A tryptophan on the face of a helix is the most distinctive residue of this site on the bacterial chaperone DnaJ, where it lies among aliphatic side chains, histidines and many glutamates.

The target sequence was: MSEAKIAQFLALKEAHPQSEMPRWTLATTYAELGRHDEAIAEFQALISMKPDYCVAYLHMGSSLLEADRPEDAIEVLEQARQLAIDQSHTAPRQEAEMLLEQAREELE

The starting binder, a nanobody, was: QVQLVESGGGLVRPGGSLRLSCAASGSTSSISTMGWYRQAPGKQRELVARIFSDGLTPYADSVKGRFTISRDNAKNAVYLQMNSLKPEDTAVYYCNALDKFDDDDGYWGQGTQVTVSS

Computed backbone of the complex, before any changes:
């Protein structure tokens, strides 16, 4: 059950605050449930722990778009795009660019 | 390690439909997002559609309204329903999965050929 999973990983997060795994699991579980503000908070914590965490920026940008926050999504997705360029990773770069296109369309 | 296997490609007439499947196996709990790319002869591989855990499904402009990506989390599978196929959709279609913990190009399948021809 999703509520039991959340409770389990909240406890793991409290017990292991420097571990990425509980935060990833919480973030993706909240996102699947449509609890976008809670998902965004966990992704923000992940990028605070590891500022070059391109995939976390991608997921945060996606959640911001689902939360109807395209201006905030652009800021995060431009960072994801630049990280993918700096790391020479084509797939994450193309995904950031596609999400950026969607975010800009939502502003227009 | 994650292994991706595509299926469902084939030869179809213009206007026809195909459904591609991608099954993931191995350390699938490490997968963050999955998507479909395609590569036509002599061209670079391009992103076709992606599905995020929040349900967002961005598409390339060339396939919007014709293609639908979906996911079955219980089966660790992603699907691409392709309708109103055009000769321009002819390509090898690749499944991709990004890893939560590795910032790289993720995992790729072997590809499945889609040919749209009279």
């Amino acid at each position: 059950m999703s509520e039991a999973k959340i409770a389990q990983f909240l406890a793991l997060k409290e017990a292991h605050p420097q571990s990425e795994m509980p935060r990833w699991t919480l973030a993706t579980t909240y996102a699947e449930l449509g609890r976008h503000d809670e998902a965004i908070a966990e992704f923000q914590a992940l990028i605070s722990m590891k500022p070059d965490y391109c995939v976390a920026y991608l997921h945060m940008g996606s959640s911001l778009l689902e939360a109807d926050r395209p201006e905030d999504a652009i800021e995060v997705l431009e960072q994801a795009r630049q990280l993918a360029i700096d790391q020479s990773h084509t797939a994450p770069r193309q995904e950031a660019e596609m999400l950026l296109e969607q975010a800009r369309e939502e502003l227009e | 390690q994650v292994q991706l296997v595509e299926s469902g490609g084939g030869l179809v007439r213009p206007g026809g439909s195909l459904r591609l499947s991608c099954a993931a196996s191995g350390s699938t709990s490490s997968i963050s997002t999955m998507g479909w790319y395609r590569q036509a002869p002599g061209k670079q591989r391009e992103l076709v559609a992606r599905i995020f855990s929040d349900g967002l499904t961005p598409y390339a402009d060339s396939v919007k309204g014709r293609f639908t990506i979906s996911r079955d989390n219980a089966k660790n599978a992603v699907y691409l329903q392709m309708n109103s196929l055009k000769p321009e959709d002819t390509a090898v279609y690749y499944c991709n999965a990004l890893d939560k913990f590795d910032d790289d190009d993720g995992y790729w399948g072997q590809g499945t050929q889609v040919t749209v021809s009279s």

Residues are numbered sequentially along each chain, not by an antibody scheme. All structures were computer models, and every effect on binding was predicted from them rather than measured.

The first trial put leucine in place of Asp105 in the binder's CDR3, and the predicted hold on the target was looser. The aspartate had lain against the target's His89 and Ala91 and hydrogen-bonded to the backbone of Thr90 and Ala91. Leucine cannot make those bonds, which may be why the variant could not be placed reliably.

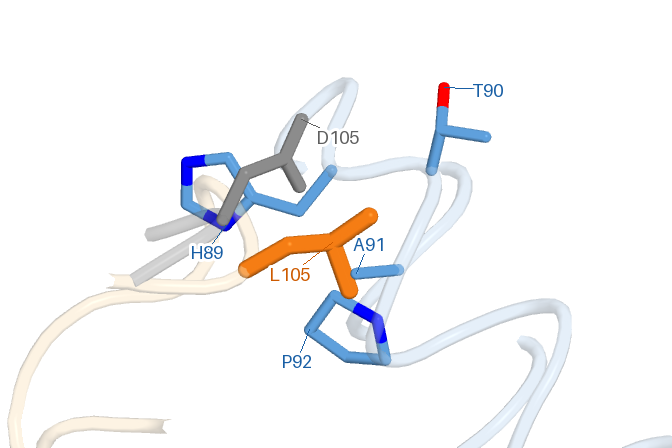
Leucine in place of Asp105, laid onto the starting pose near the target's His89, Thr90 and Ala91, with the old side chain gray, the new orange and target residues blue. In every panel, a dashed line is a polar contact in that particular model; the text follows the consensus of the predictions, so the two can differ.

The variant with lysine in place of Phe52, in CDR2, showed poorer predicted binding. The ring had rested on the target's Leu58, Ser62 and Leu99, a largely nonpolar patch that probably suited a charge badly. No dependable pose emerged.

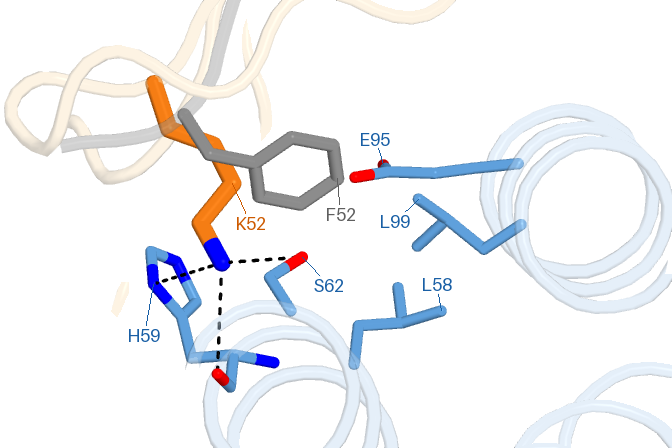
Lysine in place of Phe52, with the target's Leu58, Ser62 and Leu99.

The joint effect of isoleucine in place of Ser32 (CDR1) and serine in place of Asp54 (CDR2) on predicted binding was strongly favorable. Ser32 had hydrogen-bonded to the target's His59; isoleucine traded that bond for packing on Trp24 and Val55 while still touching His59. Ser54 kept the hydrogen bond to the target's Ser62 and, although it lost contact with Ala31 and Ser63, removed a negative charge beside Glu66. Added nonpolar contact and relieved repulsion could both have helped, and their shares could not be separated. This design became the baseline.

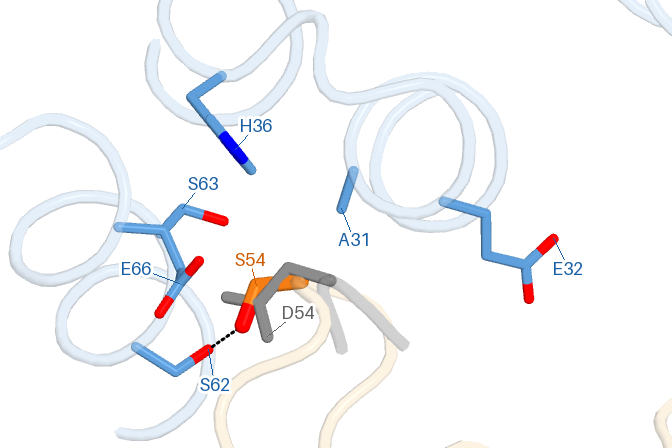
Serine in place of Asp54, with the target's Ala31, Ser62, Ser63 and Glu66.

Once leucine stood in place of Lys100 in CDR3, the binder was expected to grip more tightly than the baseline. Leucine kept the packing on the target's Trp24 and the main-chain bond to Tyr53, lost one to Trp24, and reached Met21. A nonpolar side chain plausibly suited the methionine and indole better. The change was carried forward.

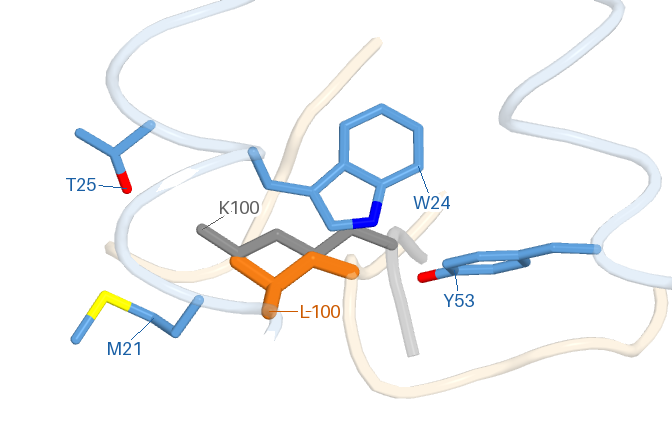
Leucine in place of Lys100, with the target's Met21, Trp24 and Tyr53.

The mutant with valine in place of Phe52 and glycine in place of Ser54 was predicted to bind far less avidly than the baseline. It had no trustworthy pose. Valine would cover less of the target's leucine patch and glycine lacks the hydroxyl that bonded to Ser62, so either could have been responsible.

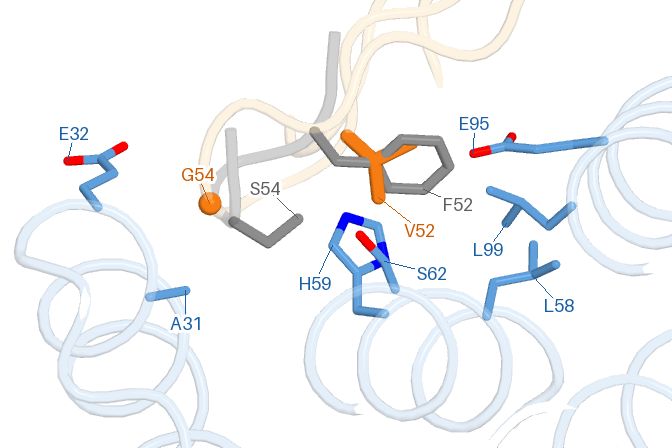
Valine and glycine in place of Phe52 and Ser54, with the target's Leu58, His59, Ser62 and Leu99.

With aspartate in place of Ser53 in CDR2, the modelled hold was looser. The residue still touched the target's Thr28, kept its backbone-to-backbone bond with Glu32 and added Ala31. Since no contact was lost, the cost may have come from bringing a carboxylate near that glutamate.

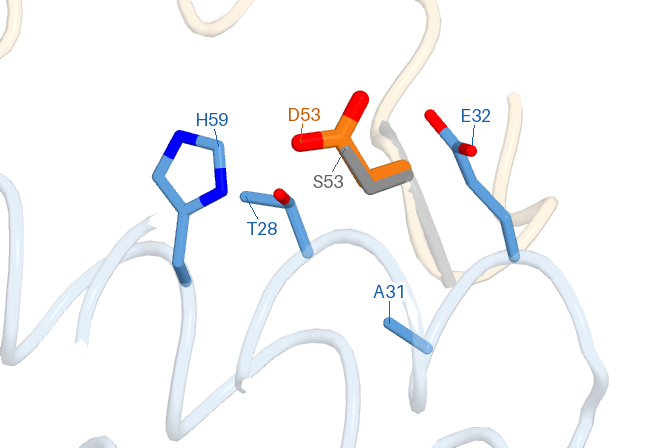
Aspartate in place of Ser53, with the target's Thr28, Ala31 and Glu32.

The variant with tryptophan in place of Leu56, also in CDR2, showed much poorer predicted binding. Leucine had fitted among the target's Ser62, Leu65, Glu66 and Leu99. The indole was perhaps too bulky there, though the variant's position was too uncertain to tell.

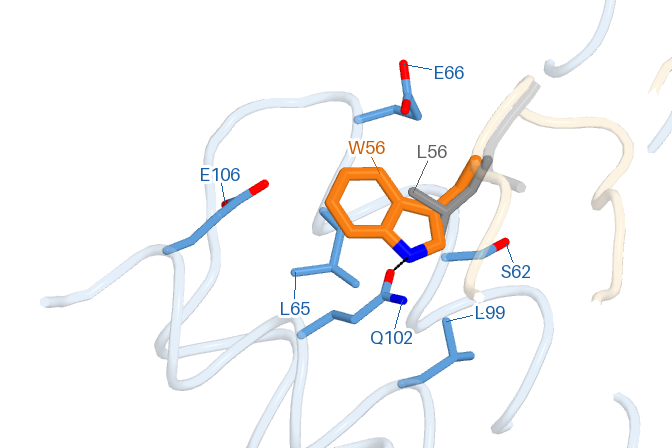
Tryptophan in place of Leu56, with the target's Ser62, Leu65, Glu66 and Leu99.

The computed effect of threonine in place of Ser53 was strongly detrimental. The backbone bond with the target's Glu32 survived, while packing shifted from Thr28 to Glu32. A branched side chain may have fitted awkwardly, but the contacts hardly explained so large a loss.

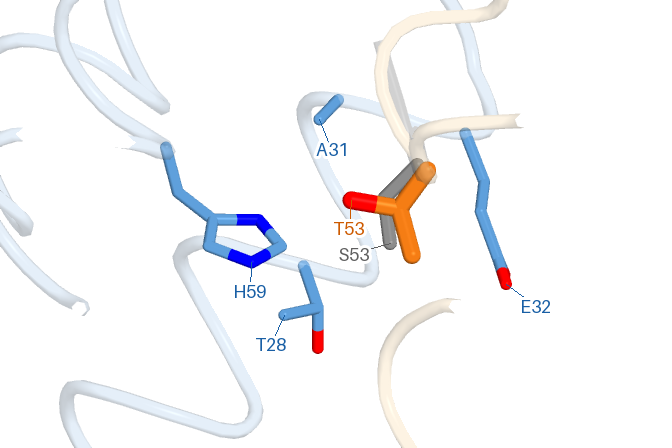
Threonine in place of Ser53, with the target's Thr28 and Glu32.

Once glycine stood in place of Thr33 (CDR1) and threonine in place of Leu100, the binder was expected to grip about as tightly as the baseline. Glycine all but lost contact with the target's His59, and Thr100 gave up Met21 but retained Trp24 and the bond to Tyr53. The binder's Ile32 regained a contact with Val55, possibly in compensation. Neither change was kept.

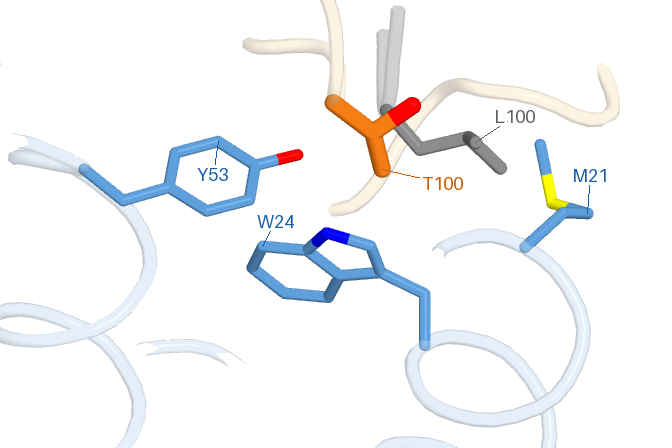
Threonine in place of Leu100, with the target's Met21, Trp24 and Tyr53.

The mutant with lysine in place of Ser54 was predicted to bind far less avidly. A positive charge near the target's Glu66 might have seemed complementary, yet no credible pose was found. The long side chain probably lacked room where serine had bonded to Ser62.

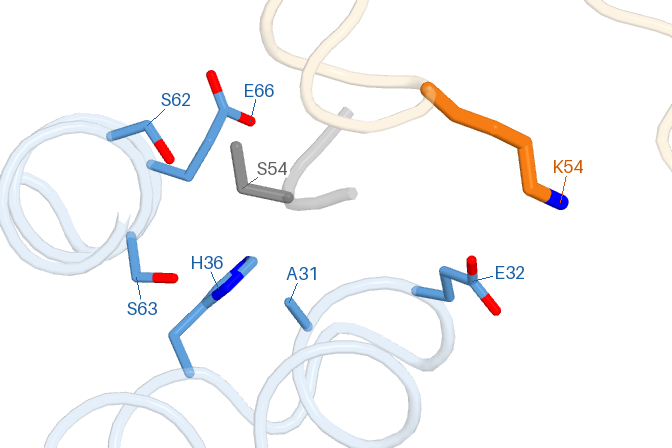
Lysine in place of Ser54, laid onto the baseline pose near the target's Ser62, Ser63 and Glu66.

With phenylalanine in place of Leu56, the predicted hold was looser. The ring kept the target's Leu65, Glu66 and Leu99, reached Gln102 and left Ser62, while the main chain bonded to Glu66. The new contacts brought no benefit, suggesting, as with tryptophan, that leucine's size and shape fitted better.

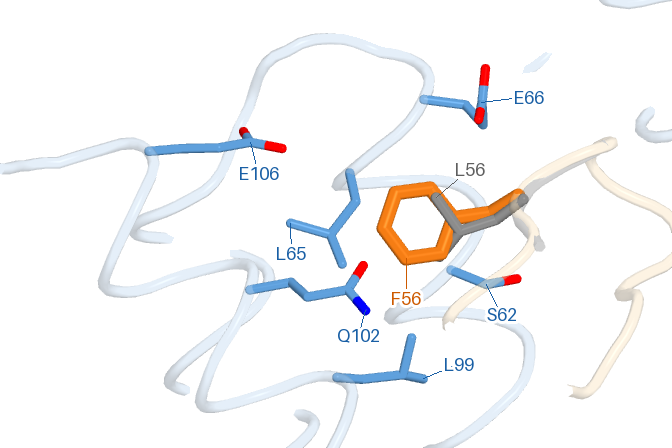
Phenylalanine in place of Leu56, with the target's Ser62, Leu65, Leu99 and Gln102.

The variant with aspartate in place of Leu100 showed poorer computed binding. It still touched the target's Trp24 but lost both Met21 and the bond to Tyr53. Lysine had also fared worse than leucine here, so this surface seemed to prefer an uncharged partner.

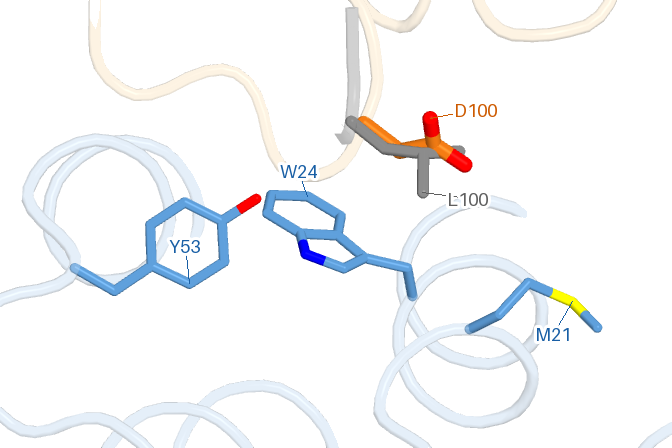
Aspartate in place of Leu100, with the target's Met21, Trp24 and Tyr53.

The predicted effect of phenylalanine in place of Leu56 together with proline in place of Asp103 (CDR3) was detrimental. The ring made the same contacts as before, and proline preserved the main-chain bond to the target's His89. Phenylalanine alone had already been unfavorable, and proline did not rescue it.

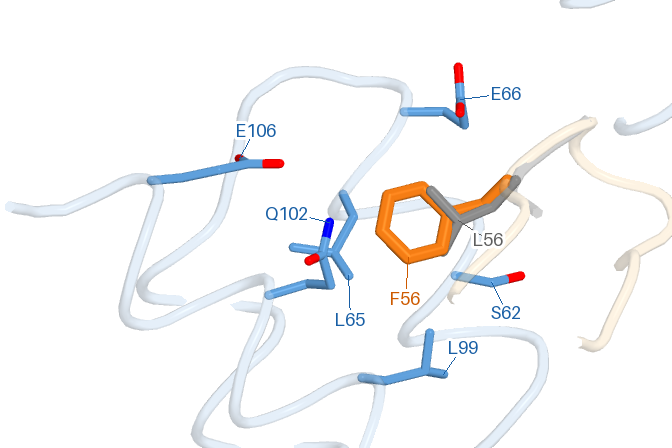
Phenylalanine in place of Leu56 in the double variant, with the target's Leu65, Glu66, Leu99 and Gln102.

Once arginine stood in place of Leu98 in CDR3, the binder was expected to grip more tightly than the baseline. Arginine retained leucine's packing on the target's Val55 and added a salt bridge to Glu95, the likely source of the gain. The main-chain bond from the binder's Leu100 to the target's Trp24 also formed. This design became the baseline.

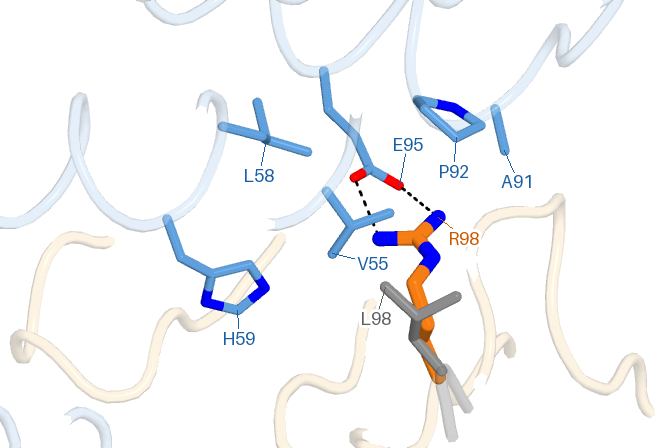
Arginine in place of Leu98, with the target's Val55 and Glu95.

The mutant with leucine in place of Phe52 and arginine in place of framework Pro58 was predicted to bind far less avidly. No convincing pose remained. Leucine removed the aromatic ring, and arginine put a charge where proline had rested on the target's Met98 and Leu99; either might have disturbed this nonpolar region.

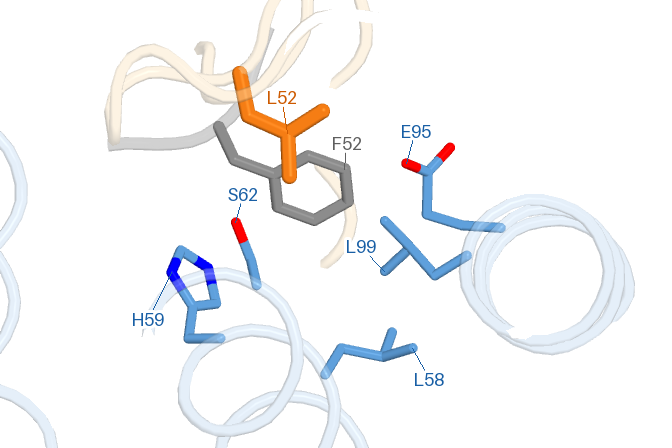
Leucine in place of Phe52, with the target's Leu58, His59, Ser62 and Leu99.

With asparagine in place of Arg98, the modelled hold was looser. This shorter, neutral residue lost the target's Val55 and only grazed Glu95, supporting the inference that arginine's reach and charge mattered.

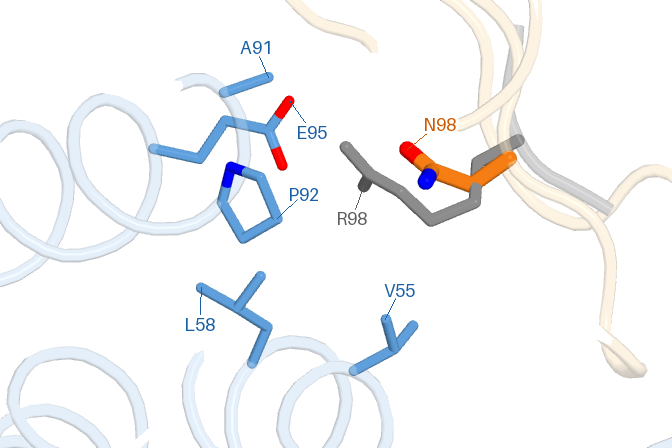
Asparagine in place of Arg98, with the target's Val55 and Glu95.

The best design carried Ile32, Ser54, Arg98 and Leu100. Its interface was modelled with confidence, and its predicted binding was far better than that of the start.

Its sequence was: QVQLVESGGGLVRPGGSLRLSCAASGSTSSIITMGWYRQAPGKQRELVARIFSSGLTPYADSVKGRFTISRDNAKNAVYLQMNSLKPEDTAVYYCNARDLFDDDDGYWGQGTQVTVSS

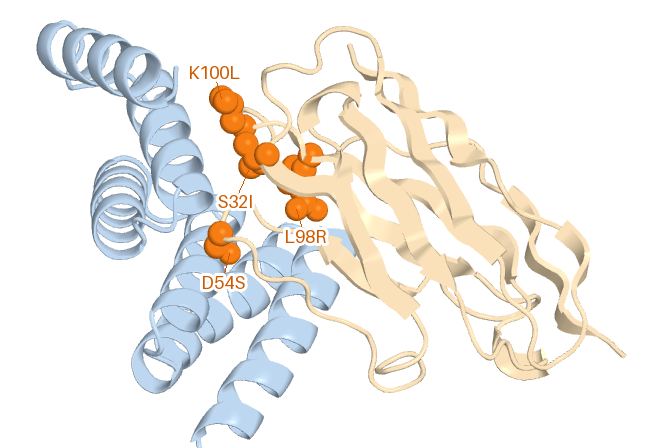
The final complex, with the target pale blue, the binder pale orange and the changed side chains as orange spheres.

The predictions favored nonpolar cover for the target's hydrophobic surfaces: binder Phe52 over Leu58 and Leu99, Leu56 against Leu65, and Leu100 on Trp24, with Ile32 alongside, although that isoleucine was never tested alone. They favored small serines at binder positions 53 and 54, facing the target's Glu32 and Ser62. Around the target's Glu95 they favored a long cation at position 98, joining the binder's Arg50 and Tyr37, and they favored keeping Asp105 bonded to the backbone of the target's Thr90 and Ala91. They argued against aromatic rings at binder position 56, larger side chains at 53 and 54, acids beside the target's glutamates, and charges on its nonpolar patches.